# Nanobody substitutions against an archaeal SpoVT-AbrB protein

The target is a SpoVT-AbrB domain-containing protein from Archaea.

Target sequence: MLKKCPMCGGGALVRKKVDETMFGVKLGRFPAWVCNRCGESFTDENTTQSIIDHAKQKGIWGLGKKVKVVKSGNSLVVRIPKEIADFMKLEKGQELFIQPEGKSKITVEI

Starting nanobody, numbered sequentially along the chain: ELQLVESGGGLVQAGGSLTVSCAASGFPRSNPAAGWSRQAPGKERELVAYINREGSANYEDTVKGRFTISRDNAKNTLYLQMNSLKPEDTAMYYCARKVGFIPSGIYWGQGTQVTVSG

This is the structural model for those sequences.
Amino acid sequence: MLKKCPMCGGGALVRKKVDETMFGVKLGRFPAWVCNRCGESFTDENTTQSIIDHAKQKGIWGLGKKVKVVKSGNSLVVRIPKEIADFMKLEKGQELFIQPEGKSKITVEI
Amino acid sequence: ELQLVESGGGLVQAGGSLTVSCAASGFPRSNPAAGWSRQAPGKERELVAYINREGSANYEDTVKGRFTISRDNAKNTLYLQMNSLKPEDTAMYYCARKVGFIPSGIYWGQGTQVTVSG
């Protein structure tokens, strides 16, 4: 395993268990190496795969998706994938609040 | 499914140059930290180069000035340009990539062999 933190160059990596979450869902606690200077953490291949497997078992691994902007009449539309709509419990006719965040991000609040 | 596929390894003479690539698929889109490590026979795996989320690169002392890490986010590909290669650079080169939405998650490739003769 690496002896120095690759993110900050100056910290030592310390063996710790870390809490993992994905999209606000807790996946569990997993052993990791954590930088004692900048706090960045790293898992070995087996642990990384275990975290991924937990996310798959909970059905959330696939929620991050590419989508395309589509033209509908004079406006642009982004289709919300069914898996995201189900996870967030979105329904037809529900009002959402949408706003830009800078020039690279759009947020949608329910 | 997640995949990291290294390529570009091979045999090169001392003093030569080589670029290895790591193509990622199935990863969530983001600017994740990623890096290269290497392992020579009978030696421990060591960090070679790492690029953080902000794009800052860090290098192991013995490759500094000779190797350059870069990434092409549009192609989901990480590169390591290796110049002034030495026989001591002979190793299996592995790429690693953060798994985007998981703070600690890192995924490793299967490696590409670089052999420097001379």
């Amino acid at each position: 395993m690496l002896k120095k933190c690759p993110m900050c160059g100056g910290g030592a990596l310390v063996r710790k268990k870390v809490d993992e979450t994905m999209f606000g869902v807790k996946l569990g606690r997993f052993p990791a190496w954590v930088c004692n200077r900048c706090g960045e953490s790293f898992t070995d291949e087996n642990t990384t795969q275990s975290i991924i497997d937990h996310a798959k078992q909970k059905g959330i691994w696939g929620l991050g998706k590419k989508v395309k902007v589509v033209k509908s009449g004079n406006s642009l539309v982004v289709r919300i994938p069914k898996e995201i709509a189900d996870f967030m419990k979105l329904e037809k006719g529900q009002e959402l609040f949408i706003q830009p965040e800078g020039k690279s991000k759009i947020t949608v609040e329910i | 499914e997640l995949q990291l596929v290294e390529s570009g390894g091979g045999l090169v003479q001392a003093g030569g140059s080589l670029t290895v690539s790591c193509a990622a698929s199935g990863f969530p889109r983001s600017n994740p930290a990623a890096g290269w490590s290497r392992q020579a026979p009978g030696k421990e795996r060591e960090l070679v180069a790492y690029i953080n989320r902000e794009g800052s690169a860090n290098y192991e002392d013995t490759v500094k000035g000779r190797f350059t890490i870069s990434r092409d986010n549009a192609k989901n590909t990480l590169y390591l340009q290796m110049n002034s290669l030495k026989p001591e650079d002979t190793a299996m080169y592995y790429c690693a990539r953060k798994v985007g939405f998981i703070p600690s998650g890192i995924y490793w490739g299967q490696g590409t062999q670089v052999t420097v003769s001379g």

All structures and binding effects here are computed predictions, not measurements.

1. What happens when K98N replaces a long, positive CDR3 side chain with a short amide? The substitution is predicted to weaken binding, so the starting design remains the running best. Neither design has a reliable placement on the target, leaving no contacts to explain why.

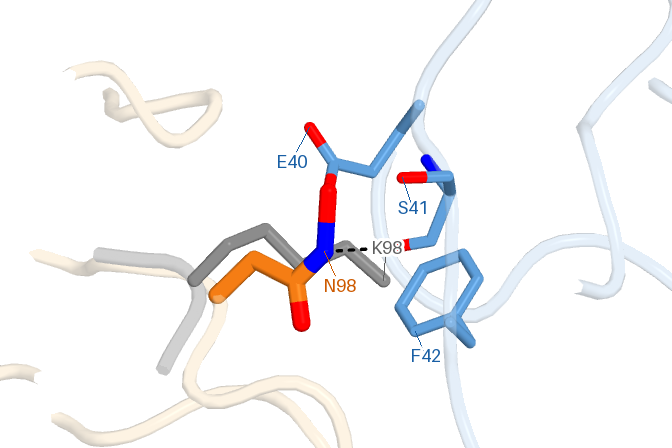
K98N near target E40, S41 and F42, with the old binder laid onto the new pose, the old side chain gray, the new one orange and target residues blue. Here and below, any dashes link polar atoms that lie close in one sampled model; the description keeps to bonds found in a majority of the models.

2. Does CDR3 benefit from an aromatic ring and a smaller branched side chain, I102Y with I106V? By the score, this variant is inferior to the start. Its position on the target is uncertain, and the two effects cannot be separated.

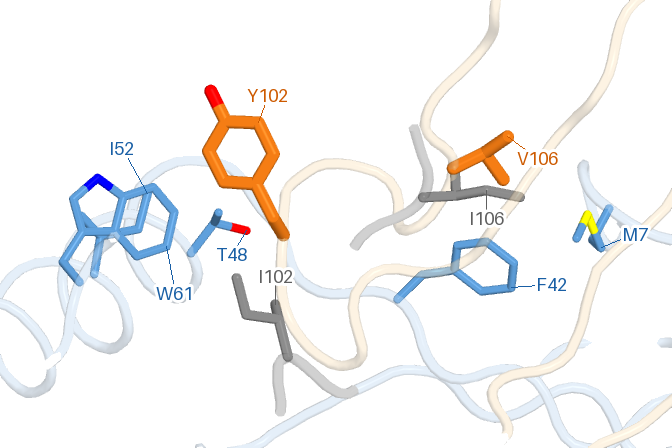
I102Y and I106V near target F42, T48 and W61, with the old binder overlaid on the new pose.

3. What about S104I and G105S, which enlarge neighbouring CDR3 residues? The model rates the variant less likely to bind. Replacing glycine can restrict a loop, but without a dependable structure that explanation is a guess.

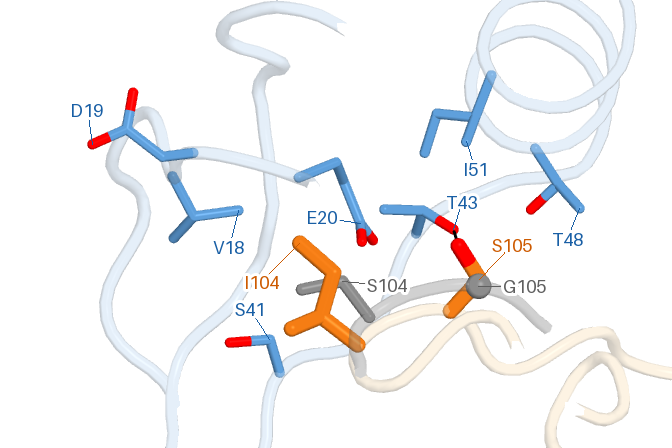
S104I and G105S beside target V18, E20, S41 and T43.

4. How does G26I in CDR1 fare alongside K98H in CDR3? The pair is predicted to weaken binding. Both variants lacking K98 fall behind, hinting that the lysine is useful, although the complex is too uncertain to show how.

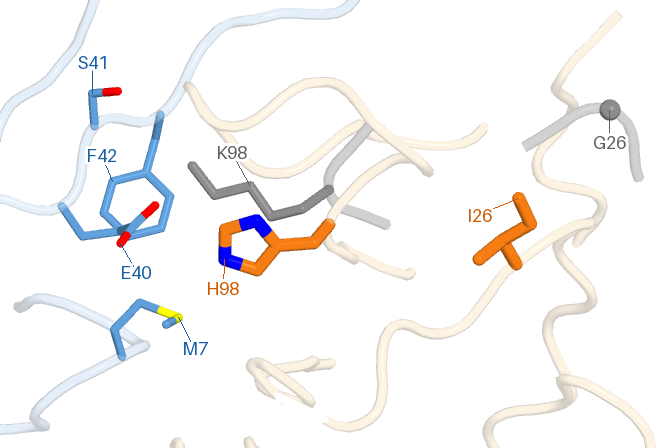
K98H and G26I, shown with target M7, E40, S41 and F42.

5. Does removing one carbon from CDR3, through I102V, matter? The score is about level, and the start stays the running best. The nanobody still has no clear binding position.

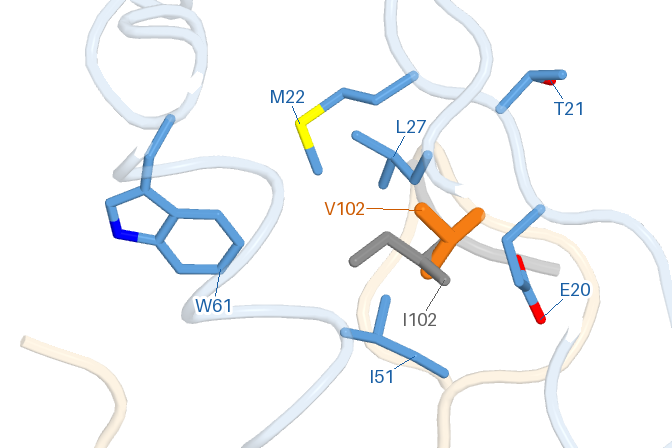
I102V near target E20, M22, I51 and W61.

6. Would larger polar side chains suit CDR3, as in S104Y with I106Q? This variant is less likely to bind, by the model. No trustworthy contacts emerge to account for the decline.

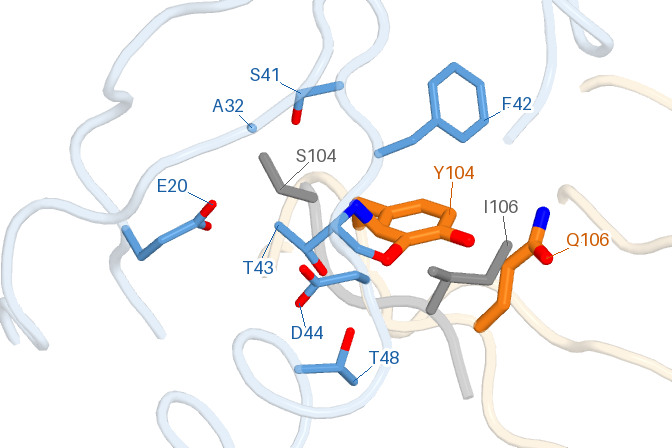
S104Y and I106Q near target E20, S41, F42 and T43.

7. What follows from N52D in CDR2 and I106T in CDR3? Together they are predicted to strengthen binding greatly, and both enter the running best. The nanobody now has a credible pose. Its T106 backbone hydrogen-bonds to target T43 and T48, while the hydroxyl, which isoleucine lacks, bonds to the T43 backbone. Binder D52 makes no consistent contact. This suggests threonine matters more, but the variant does not isolate it.

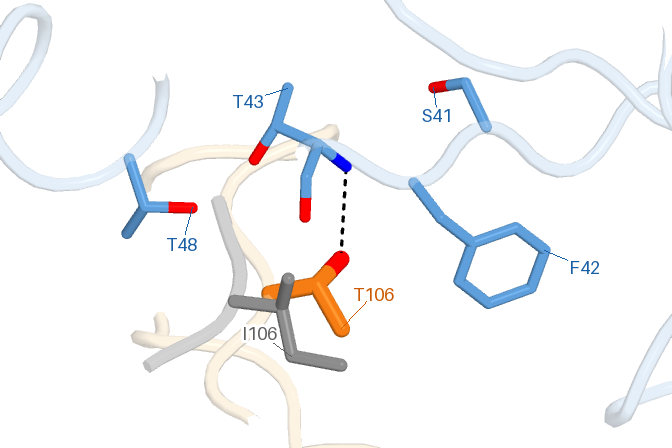
I106T beside target S41, F42, T43 and T48.

8. What if CDR3 now takes I102V together with the reversal T106I? The variant is far inferior by the score. In the running best, I102 lies against target E20, M22 and I51, and T106 bonds to T43 and T48; afterwards, no reliable pose remains. Since I102V changes little in the starting design, suspicion falls on T106I, though position 102 could matter more in this setting.

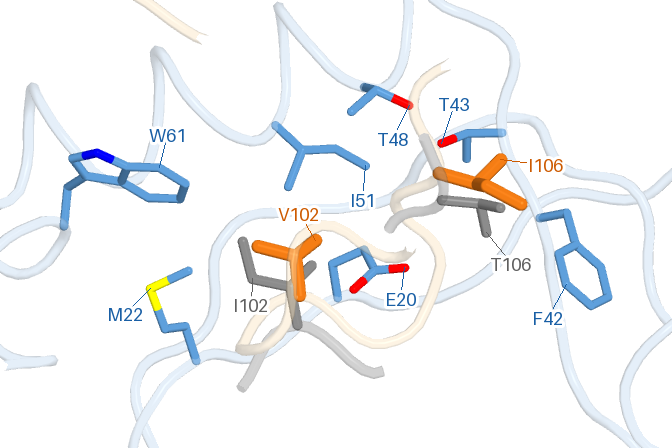
I102V and T106I with target E20, M22, T43, T48 and I51.

9. Can valine stand in for proline in CDR1, through P28V? This substitution is predicted to weaken binding sharply. Binder P28 rests against target W61, whereas the variant cannot be placed with confidence. Proline's ring restricts the backbone, so it may hold a loop shape that valine does not.

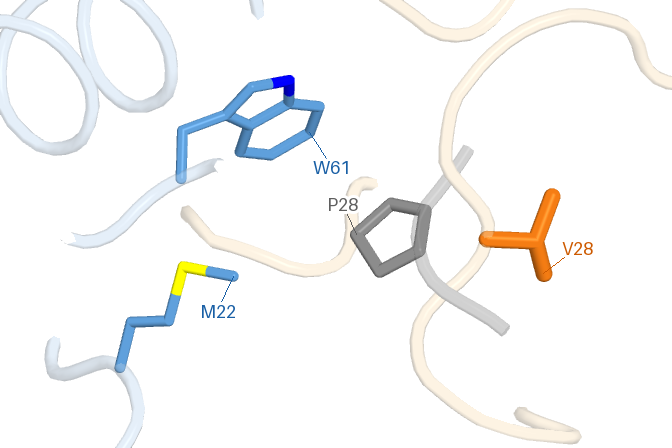
P28V near target M22 and W61, with the variant laid onto the earlier design's pose.

10. How do R29W in CDR1 and T106S in CDR3 perform together? By the model, the variant is much less likely to bind, and its pose becomes uncertain. Binder R29 has no lasting target contact, while T106 bonds to target T43 and T48. Serine keeps the hydroxyl but lacks threonine's methyl group; that loss, the bulky tryptophan or both could be responsible.

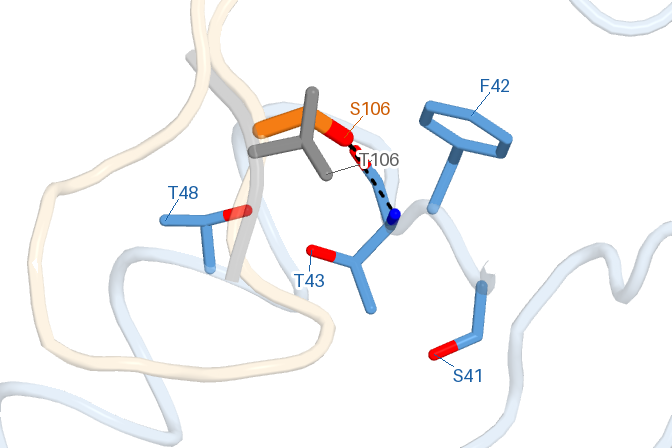
T106S beside target S41, F42, T43 and T48.

11. What does an imidazole ring do in CDR3, with S104H? It is predicted to strengthen binding and joins the running best. Binder S104 hydrogen-bonds to target E20 and T43 and touches S41. Histidine gives up the T43 bonds but lies against V18, E20 and S41, with side-chain bonds to S41 and the D19 backbone and backbone bonds to E20 and S41. A larger polar ring plausibly covers these strands better. Elsewhere, binder R45 gains a salt bridge to target E45, R53 meets M7 and F101 meets W61, while binder L2, P28 and V99 lose contacts.

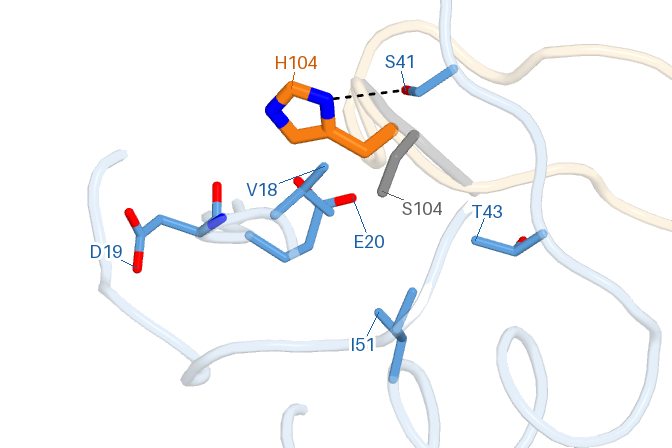
S104H among target V18, D19, E20, S41 and T43.

12. Does the position of a side-chain branch matter in CDR3, as in I102L? Predicted binding is essentially unchanged, and I102 stays. Isoleucine here touches target M22 and W61, while leucine touches E20, M22 and I51, and binder H104 loses its backbone bond to target S41. The two hydrophobic shapes seem to offer comparable packing.

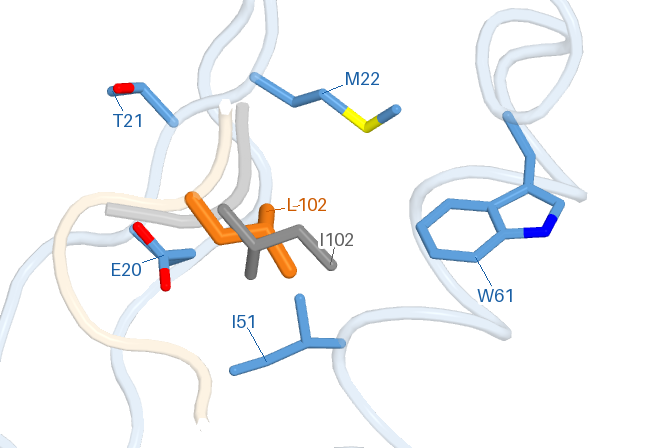
I102L near target E20, M22, I51 and W61.

13. What comes of enlarging one CDR3 residue and shrinking another, with G105Q and Y107T? The score places this variant far below the running best. Beforehand, the G105 backbone bonds to target E20 and Y107 leans on the helix residue I52; afterwards, the binding position is unclear. Glutamine may crowd the loop, and threonine may be too short to replace the ring.

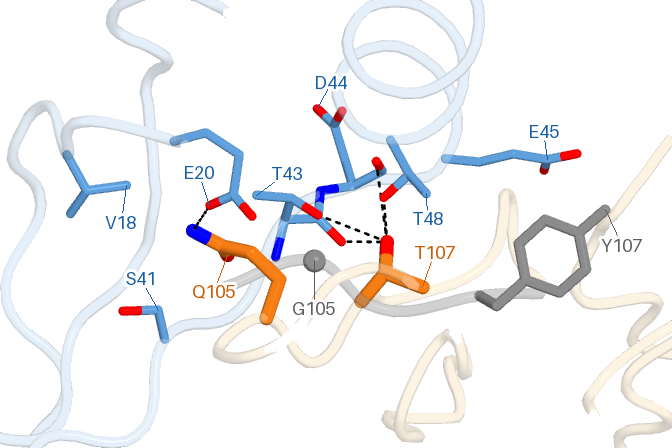
G105Q and Y107T with target E20, T43, E45 and T48.

14. How does CDR3 respond to F101G combined with T106I? The pair is predicted to weaken binding greatly. Binder F101 covers the hydrophobic target residues M22, F23 and W61, whereas glycine only grazes that area. I106 keeps the backbone bonds to target T43 and T48 and packs against F42 and T43, but lacks the hydroxyl bond. The salt bridge from binder R45 also disappears. Losing the ring is a plausible cost, though neither substitution is tested alone.

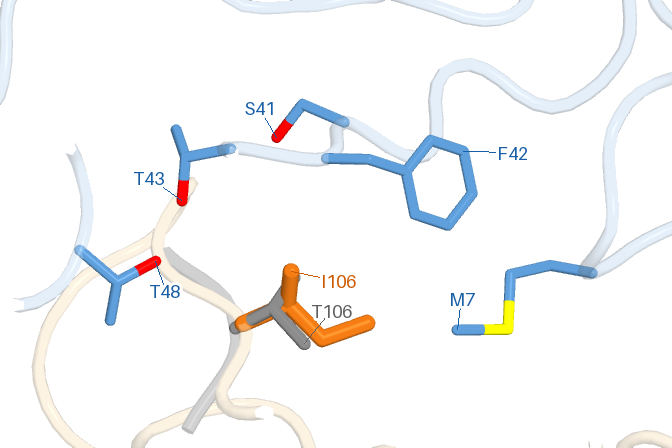
T106I near target F42, T43 and T48.

15. Where do R53S in CDR2 and T106L in CDR3 leave the design? It is about as likely to bind, by the model, so neither is kept. Serine loses arginine's contact with target M7 and its salt bridge to E40. L106 retains the backbone bonds to T43 and T48, trading the hydroxyl bond for packing against F42. New contacts from binder N58 to target M7 and from W108 to D44 may compensate. A hydroxyl at 106 therefore does not appear indispensable.

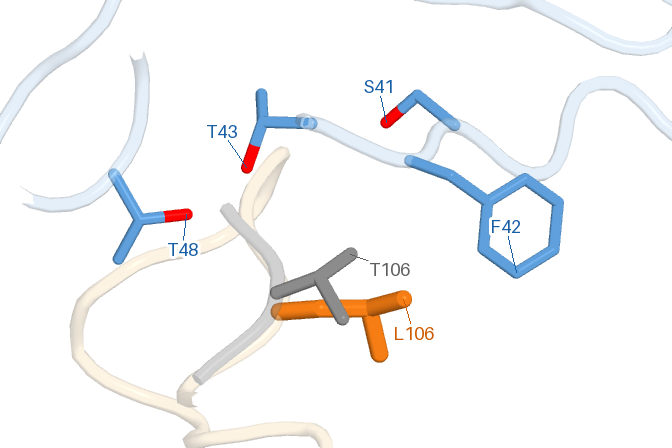
T106L beside target S41, F42, T43 and T48.

16. What is the effect of replacing two aromatics, through Y50R in CDR2 and F101V in CDR3? The variant is inferior by the score. Binder Y50 touches target P6, while R50 touches M7 instead, and binder R53 loses its own M7 contact. V101 still reaches target M22, F23 and W61. A charge beside a nonpolar loop, or valine's smaller surface, could explain the drop.

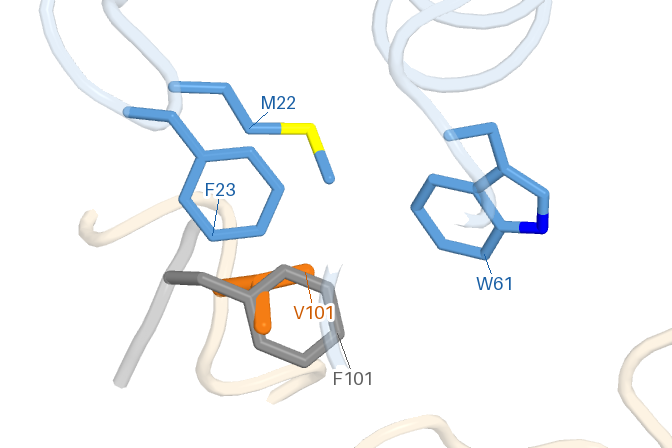
F101V against target M22, F23 and W61.

17. What happens in CDR2 with Y50F and the reversal D52N? This variant is superior by the score and becomes the running best. Where Y50 contacts target P6, F50 reaches P6, M7 and F42. Binder D52 only brushes M7, but N52 packs against it and hydrogen-bonds to its backbone. Removing a hydroxyl and a charge may suit this nonpolar patch, and asparagine can donate a hydrogen bond where aspartate cannot. The H104 side chain also switches its bonding from target D19 and S41 to E20. Credit belongs to the pair.

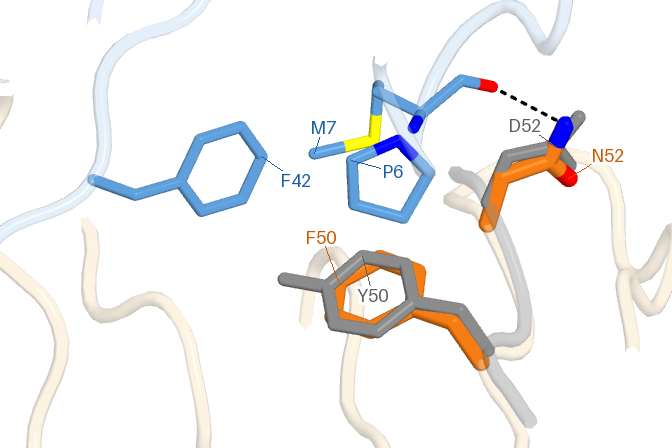
Y50F and D52N beside target P6, M7 and F42.

18. How does a larger CDR2 ring, F50W, combine with a more flexible CDR3 backbone, P103G? The model finds the variant far less likely to bind. W50 meets the same target residues as F50. P103 makes only marginal contact, and G103 adds a backbone bond to target E20. However, binder K98 loses its contact with target F42, I102 loses M22, and the H104 side chain returns to bonding with D19 and S41. Proline may help organize the loop, though tryptophan's bulk could also disturb the fit.

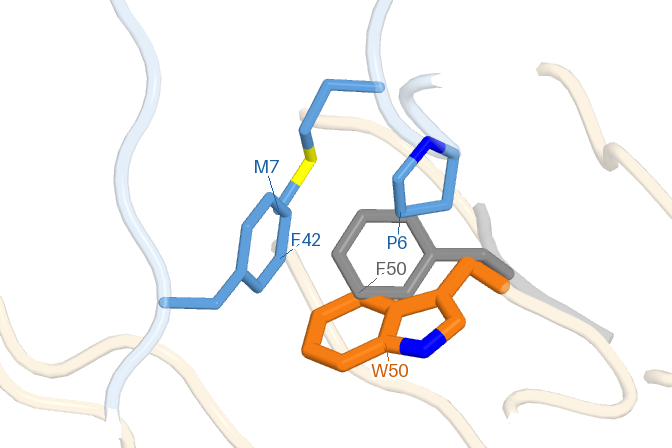
F50W against target P6, M7 and F42.

The best design overall is variant 17, which differs from the start by Y50F, S104H and I106T. It is far superior to the start by the score, and its interface is predicted with moderate confidence.

Final sequence: ELQLVESGGGLVQAGGSLTVSCAASGFPRSNPAAGWSRQAPGKERELVAFINREGSANYEDTVKGRFTISRDNAKNTLYLQMNSLKPEDTAMYYCARKVGFIPHGTYWGQGTQVTVSG

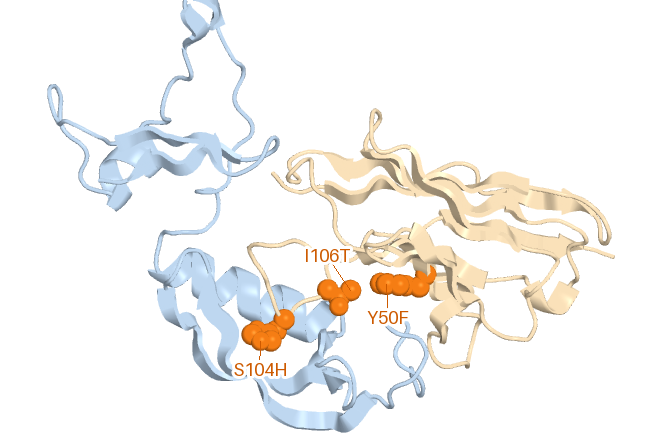
The whole final complex, with the target pale blue, the binder pale orange and the side chains changed by Y50F, S104H and I106T as orange spheres.

Against this target, the predictions favor a binder that covers two hydrophobic patches and hydrogen-bonds along the nearby strands. Binder F50 and a neutral N52 suit the patch formed by target P6, M7 and F42. An aromatic F101, with isoleucine or leucine at 102, suits the patch around target M22, F23 and W61, while binder Y107 covers I52.

For the polar surface, they favor histidine at 104 against target V18, E20 and S41, followed by glycine at 105. Position 106 bonds through its backbone to target T43 and T48; threonine adds a side-chain bond, although leucine is tolerated alongside R53S. Positive side chains complement the target's glutamates, with binder K98 and R53 meeting E40 and R45 meeting E45.

The predictions argue against K98N and P28V. With less certainty, because those substitutions come in pairs, they also discourage shrinking F101 or Y107, enlarging G105, replacing P103, restoring isoleucine at 106, and placing arginine or tryptophan at 50.